# Residue replacements in a minibinder against a DUF4440 domain-containing protein

The target was a DUF4440 domain-containing protein from Verrucomicrobiota.

Target sequence: MFGKQLFKDKYNKMTGYTQPTLWCNELNAGNLEPLLECYSNDAILFATFKAEPITTPQGIRDYFTAFLAREEAGVKFDESTTIQHDISENVYSCNGLYEFFYCENEELIRHAARFTFIVEVDHKHLIRHHHSSIIPT

Starting binder sequence: VSFREIVEDALEDNESVLASDIREIIRRIRRALKKHEKDDKDMTDAERRRNKRIRKRAVQFLVNVEDGGDKDRIISAKEILDFLFAQ

The predicted pose of the binder on its target:
């Protein structure tokens, strides 16, 4: 109970203007430009569906352009697993499980994954690092 | 014919459905909305974006229902419509 209440209180306190809520809302709305604006210019992305890290703004744009072109693409967070760590006054991480989904040939496809966002408070909570990996089976 | 009417028609006369049937119900809704977009030569870009948004919400609803895990949950047509047409 303590951990569940703590996660909810901390997440709710920050969700109006913080990650990962903003990132989630923009991705699920299909808003490419606002989604890309969540990332700092020097962000590093280990994307769910790409083996090599993406280290440039154009690379991040290309990745999400392709993902959002998939039919009804979205993400669902498992909020019960989401943990924020305050690393310093300016830096926090958000960690947990989520699932990417989209439709292909009229069938729903789902990919469960693990995430870490590292976020800078200064400059409006930009993401400097995002790691996303498929859960091992 | 409004998008709401199209979705209501795709729900047929069902006032409720089982969670175990939700995947087929959402498939039917998506097909109806796609057909409408294809058939309406006068649809504006704003209307096309709204149609796509509703289809995305339909898939989000499906994911939410499946994650709930209760195959015997009864889902009302009102609940579906409220989610798809929220804000």
């Amino acid at each position: 109970m303590f951990g569940k209440q703590l996660f909810k209180d901390k997440y709710n306190k920050m969700t109006g203007y913080t990650q990962p809520t903003l990132w989630c809302n923009e991705l699920n709305a299909g808003n490419l430009e606002p989604l890309l604006e969540c990332y700092s210019n020097d962000a590093i992305l280990f994307a769910t569906f790409k083996a090599e890290p993406i280290t440039t703004p154009q690379g991040i744009r290309d990745y999400f352009t392709a993902f959002l072109a998939r039919e009804e693409a979205g993400v669902k967070f498992d909020e019960s697993t989401t943990i924020q760590h305050d690393i310093s006054e300016n830096v926090y991480s958000c960690n947990g499980l989520y699932e990417f989904f989209y439709c292909e040939n009229e069938e729903l496809i789902r990919h469960a994954a693990r995430f870490t966002f590292i976020v800078e408070v200064d400059h409006k909570h930009l993401i400097r690092h995002h790691h996303s990996s498929i859960i091992p089976t | 014919v409004s998008f709401r009417e199209i979705v209501e028609d795709a729900l047929e006369d069902n006032e409720s459905v089982l969670a175990s049937d939700i995947r087929e119900i959402i498939r039917r809704i998506r097909r109806a909305l796609k057909k409408h977009e294809k058939d309406d030569k006068d649809m504006t870009d704003a209307e096309r974006r709204r149609n796509k948004r509703i289809r995305k919400r339909a898939v989000q609803f499906l994911v939410n229902v499946e994650d709930g895990g209760d195959k015997d949950r009864i889902i009302s047509a009102k609940e579906i419509l409220d989610f798809l047409f929220a804000q």

All structures and binding outcomes described here were predicted computationally, not measured.

## 1. R55Y+V59P+D67S

All told, the R55Y+V59P+D67S mutant was predicted to bind far more weakly than the starting binder, which remained the parent sequence. In the binder's third helix, Arg55 had formed a salt bridge with target Glu72, Val59 had rested against target Glu72, Phe101 and Cys103, and Asp67 had paired with target Lys76 and Arg110. The mutant could not be placed reliably on the target, plausibly because charge pairs were removed and proline distorted the helix.

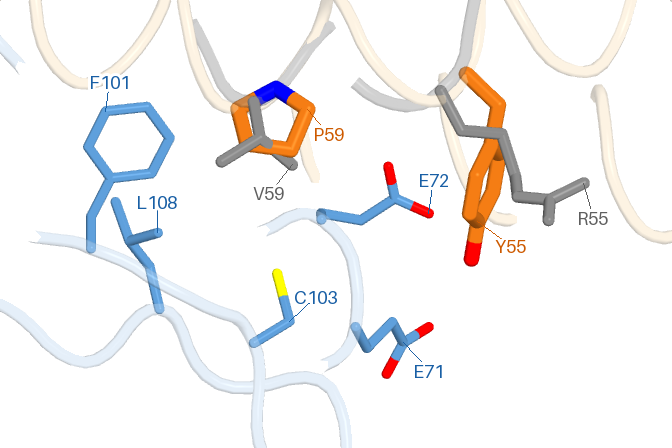
V59P and R55Y near target Glu72, Phe101 and Cys103, with old side chains gray, new ones orange and target residues blue. Throughout, dashed lines are the polar contacts of just the one model drawn; only those that persist from model to model count as bonds in the text.

## 2. R55K+V63Y

Incorporating R55K+V63Y was predicted to reduce affinity sharply, and neither replacement was kept. Binder Lys55 still touched target Glu72 but lacked the salt bridge. Binder Tyr63 retained valine's contacts with target Lys76, Phe101 and Arg110, but exchanged Leu108 for a hydrogen bond to Glu99. Salt bridges to target Glu107 and Lys76 also disappeared, suggesting a shifted interface.

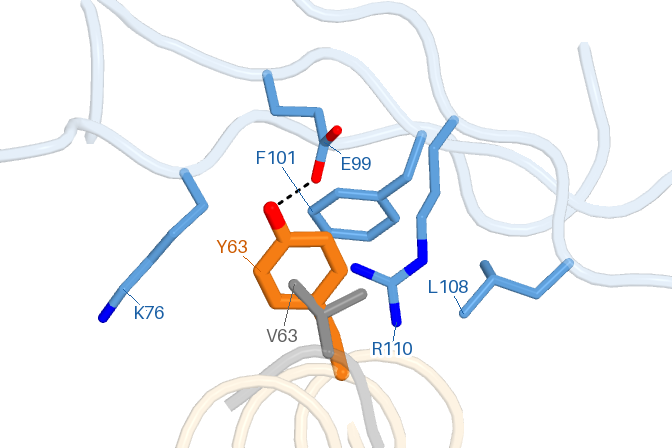
V63Y beside target Lys76, Glu99, Phe101, Leu108 and Arg110.

## 3. R55E+L62E

Computed affinity after R55E+L62E was greatly reduced, and the mutant was dropped. No dependable bound structure emerged. Glutamate at binder position 55 probably repelled target Glu72, the arginine's former partner, while at position 62 it put a charge where leucine had covered the nonpolar target Leu108.

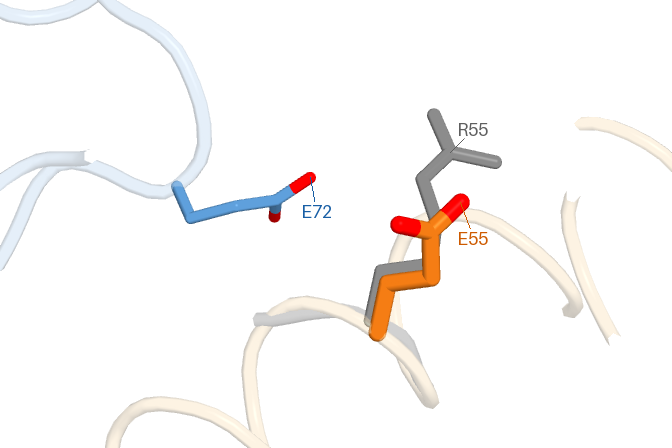
R55E beside target Glu72.

## 4. K34F+R55K

With K34F+R55K in place, the binder was predicted to match the parent sequence, which was retained. In the binder's second helix, Lys34 had paired with target Glu71 and Glu106, whereas phenylalanine found no lasting partner. Binder Lys55 again touched target Glu72 without a salt bridge, and binder Lys56 gained contact with target Ala29. The lost charge pairs seemed dispensable here.

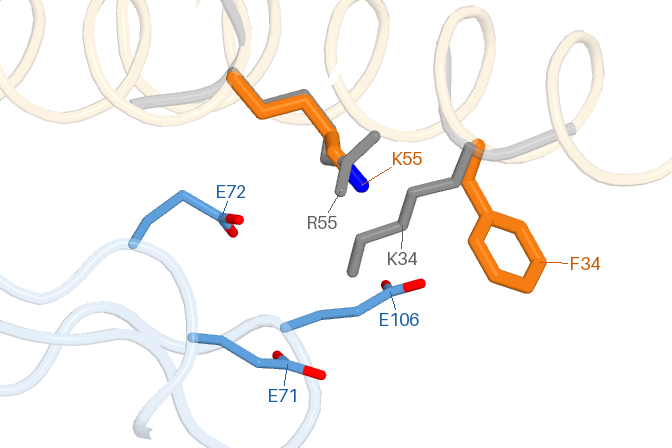
R55K and K34F near target Glu71, Glu72 and Glu106.

## 5. R23H+V63I

The net prediction for R23H+V63I was improved binding, and this mutant became the parent sequence. Binder Ile63 lay against target Phe101, Leu108 and Arg110 but no longer Lys76. In the binder's second helix, His23 only grazed target Glu106, whereas arginine had contacted Leu108. Binder Lys56 gained hydrogen bonds to the backbone of target Leu27 and Asn28, although salt bridges to target Glu106 and Glu107 were lost. Isoleucine may have filled the nonpolar patch better, but its effect was not isolated.

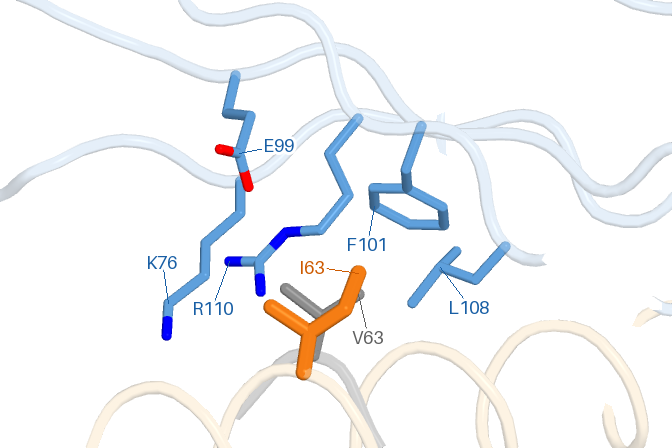
V63I among target Lys76, Phe101, Leu108 and Arg110.

## 6. R27V+I63Y+D67N

The R27V+I63Y+D67N mutant was modelled as binding less tightly than the parent sequence and was discarded. Binder Val27, like the arginine before it, touched target Glu106. Binder Tyr63 added a hydrogen bond to target Glu99, while Asn67 traded salt bridges with target Lys76 and Arg110 for a hydrogen bond to the latter. Binder Lys56 lost its new backbone bonds. Together with mutant 2, this suggested that tyrosine was too bulky at position 63.

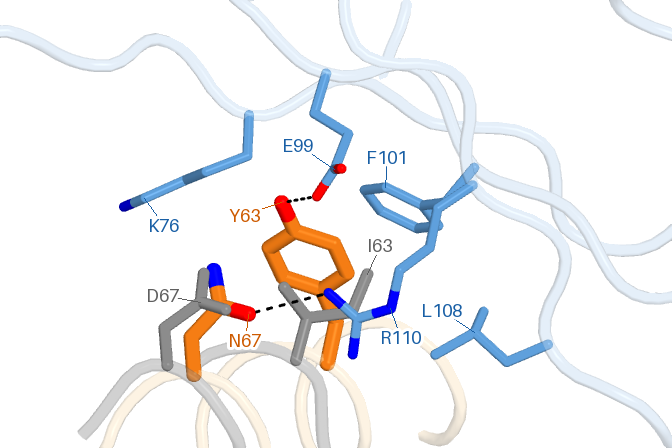
I63Y and D67N near target Lys76, Glu99, Phe101 and Arg110.

## 7. R27K+K56R

Overall, the R27K+K56R mutant was predicted to bind more strongly, and both replacements were carried forward. Binder Lys56 had hydrogen-bonded to the backbone of target Leu27, Asn28 and Ala73; arginine bonded instead to that of target Leu68 and stayed against Glu72. Binder Lys27 loosened the contact with target Glu106, Gln60 settled against target Asn28, and binder Glu66 lost its salt bridge to target Arg110. Arginine's reach may have suited these loops, but the contacts did not clearly explain the gain.

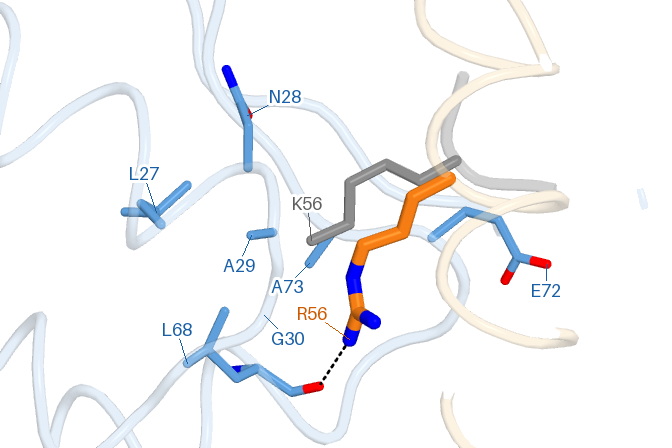
K56R among target Leu27, Asn28, Leu68, Glu72 and Ala73.

## 8. E24G+R53Q+L84I

Incorporating E24G+R53Q+L84I left predicted affinity essentially unaltered, so the parent sequence stood. The original residues, in the binder's second, third and fourth helices, had no stable target contacts. Binder Gln53 merely brushed target Ala29, and a restored salt bridge between binder Glu66 and target Arg110 brought no evident benefit.

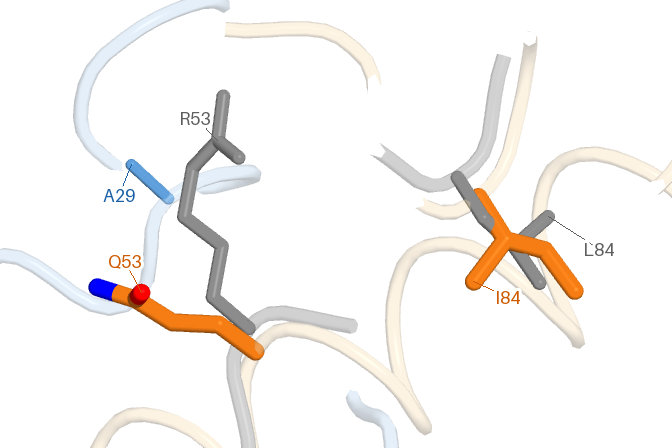
R53Q and L84I, shown with target Ala29.

## 9. S20G+R49K+E66L

Modelled affinity after S20G+R49K+E66L was improved, and all three replacements entered the parent sequence. Binder positions 20 and 49 had no persistent target contact before or after. Binder Glu66 had only skimmed target Arg110, and leucine lightly touched both that residue and Leu108. A nonpolar side chain may have suited the edge of this patch, though such faint contacts left the cause uncertain.

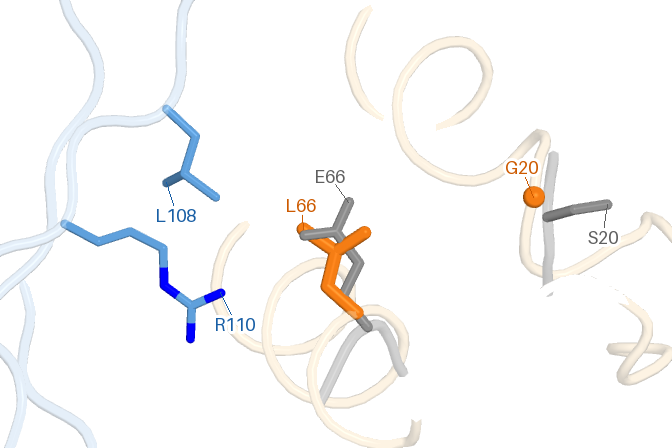
E66L and S20G, shown with target Leu108 and Arg110.

## 10. R53Q+N64D

With R53Q+N64D in place, the binder appeared to equal the parent sequence in predicted affinity, and neither replacement was adopted. The hydrogen bond from binder Asn64 to target Lys76 became a salt bridge with aspartate, while binder Gln53 grazed target Ala29. Either polar partner apparently satisfied the lysine.

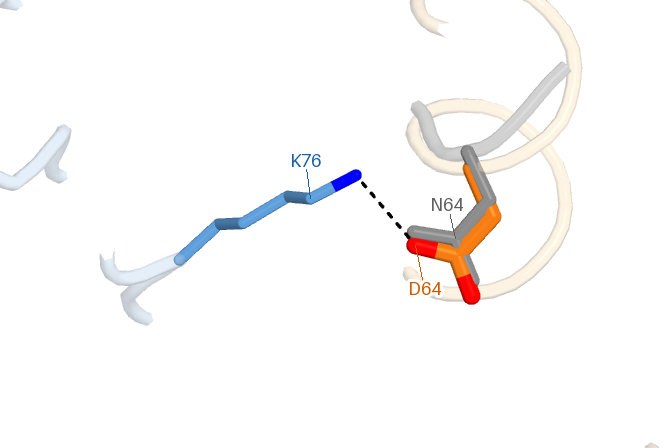
N64D beside target Lys76.

## 11. V59I+I63V

The net result of V59I+I63V was no appreciable change in computed binding, and the parent sequence was kept. Binder Ile59 preserved valine's contacts with target Glu72, Phe101 and Cys103. Binder Val63 held target Phe101 and Leu108 but swapped Arg110 for Lys76. Both sites seemed to accept either branched residue, although opposing effects could have cancelled.

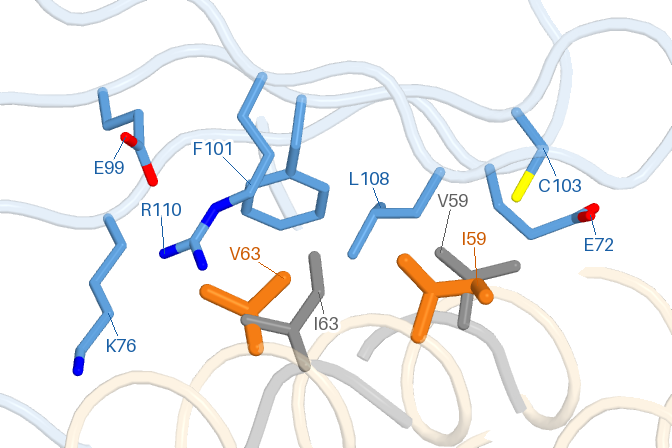
V59I and I63V near target Glu72, Phe101, Cys103 and Leu108.

## 12. D45A+R53Q

The D45A+R53Q mutant was expected to bind about as tightly as the parent sequence and was not taken further. Binder position 45 had no stable partner as aspartate or alanine, and Gln53 only brushed target Ala29 and Asn31, consistent with a peripheral role for both.

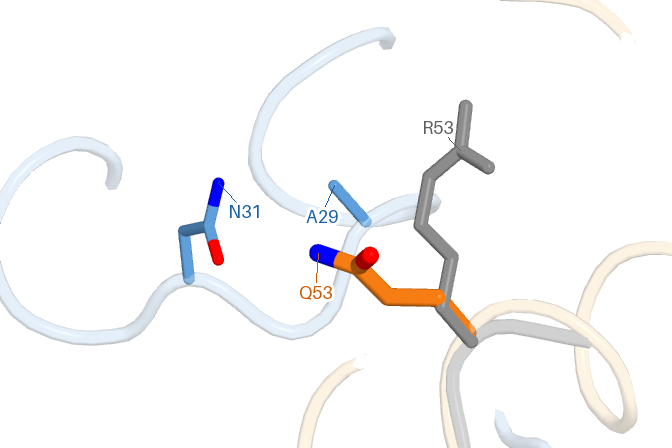
R53Q near target Ala29 and Asn31.

## 13. R55M+L62F

All told, the R55M+L62F mutant was predicted to bind more weakly and was set aside. Binder Met55 touched target Glu72 without arginine's salt bridge, Phe62 took over leucine's contact with target Leu108, and binder Asn64 lost its hydrogen bond to target Lys76. Since lysine at position 55 had been tolerated without that bridge in mutant 4, loss of the positive charge itself, or phenylalanine's bulk, may have been responsible.

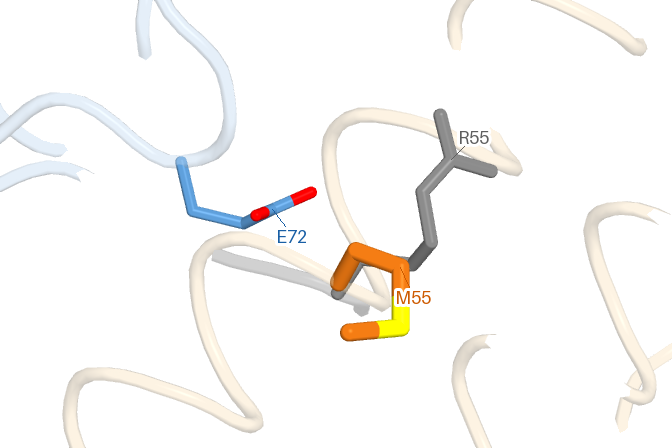
R55M beside target Glu72.

## 14. H23E+L84I

Incorporating H23E+L84I was not predicted to alter affinity, and the parent sequence remained. Binder His23 had lightly touched target Glu106 and Leu108; glutamate sat near the like-charged target Glu107 without evident cost. Binder Ile84 made no lasting contact, while Ile63 gained one with target Lys76.

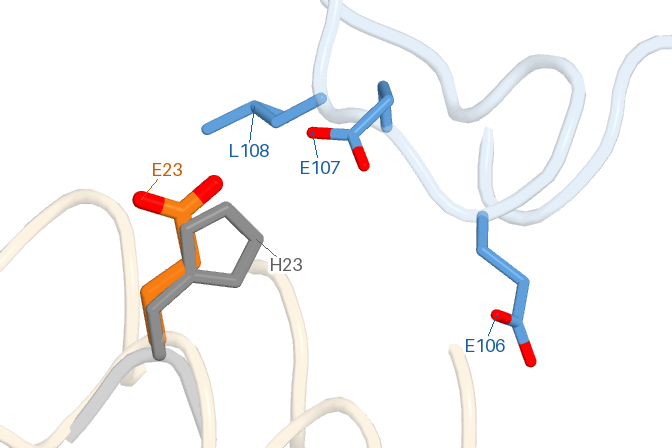
H23E near target Glu106, Glu107 and Leu108.

## 15. I63P+L66I

Predicted affinity after I63P+L66I was severely reduced, and the mutant was rejected. Binder Pro63 contacted target Lys76 and Phe101 but gave up Leu108 and Arg110. Binder Ile66 grazed only target Arg110, and binder Asp67 lost its salt bridge to target Lys76. Proline, which lacks a backbone amide hydrogen, probably disturbed the helix while covering less nonpolar surface.

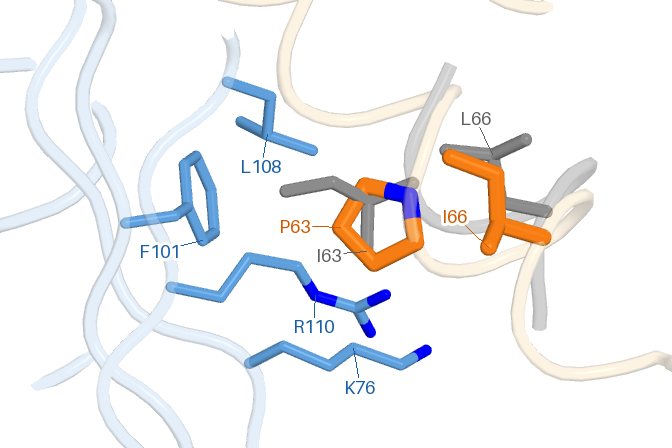
I63P and L66I near target Lys76, Phe101, Leu108 and Arg110.

## 16. L62M+L66Q

With L62M+L66Q in place, the binder was predicted to underperform the parent sequence, which was retained. Like the leucines they replaced, binder Met62 rested on target Leu108 and binder Gln66 skimmed target Leu108 and Arg110. Packing against target Asn28 passed from binder Gln60 to Arg56. These similar contacts did not explain the decline, though greater flexibility or polarity may have contributed.

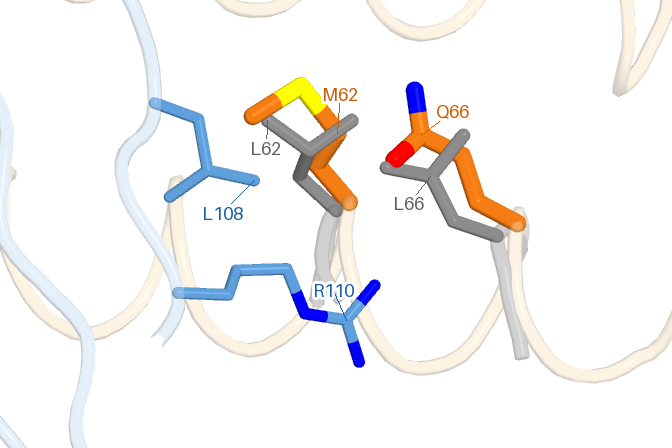
L62M and L66Q beside target Leu108 and Arg110.

## Final design and target preferences

The best design was mutant 9, which carried S20G+R23H+R27K+R49K+K56R+V63I+E66L. It had a confidently modelled interface and was predicted to bind far better than the starting binder.

Final binder sequence: VSFREIVEDALEDNESVLAGDIHEIIKRIRRALKKHEKDDKDMTDAERKRNKRIRRRAVQFLINVLDGGDKDRIISAKEILDFLFAQ

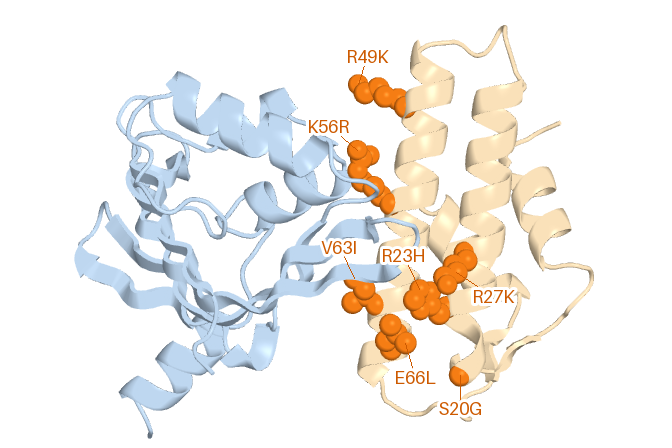
The final complex, with the target pale blue, the binder pale orange and side chains that differ from the start as orange spheres.

The predictions favored an intact third helix presenting aliphatic side chains to target Phe101, Cys103 and Leu108: valine or isoleucine at binder positions 59 and 63, leucine at 62 and, more tentatively, leucine at 66.

Around this core, the favored design matched the target's charges. Binder Lys27, Arg30, Arg31, Lys34 and Arg55 faced the acidic cluster of target Glu71, Glu72, Glu106 and Glu107, although Lys34 appeared replaceable. Binder Asp67 paired with target Lys76 and Arg110, and asparagine or aspartate at binder position 64 also engaged that lysine. Binder Arg56 lay against target Gly30 and Glu72, and binder Gln60 hydrogen-bonded to the backbone of target Asn28.

The predictions disfavored mutants with proline at binder position 59 or 63, tyrosine at 63, a neutral or acidic residue at 55, or the loss of Leu62 or Asp67. Because every mutant combined replacements, these preferences for individual positions remained inferences.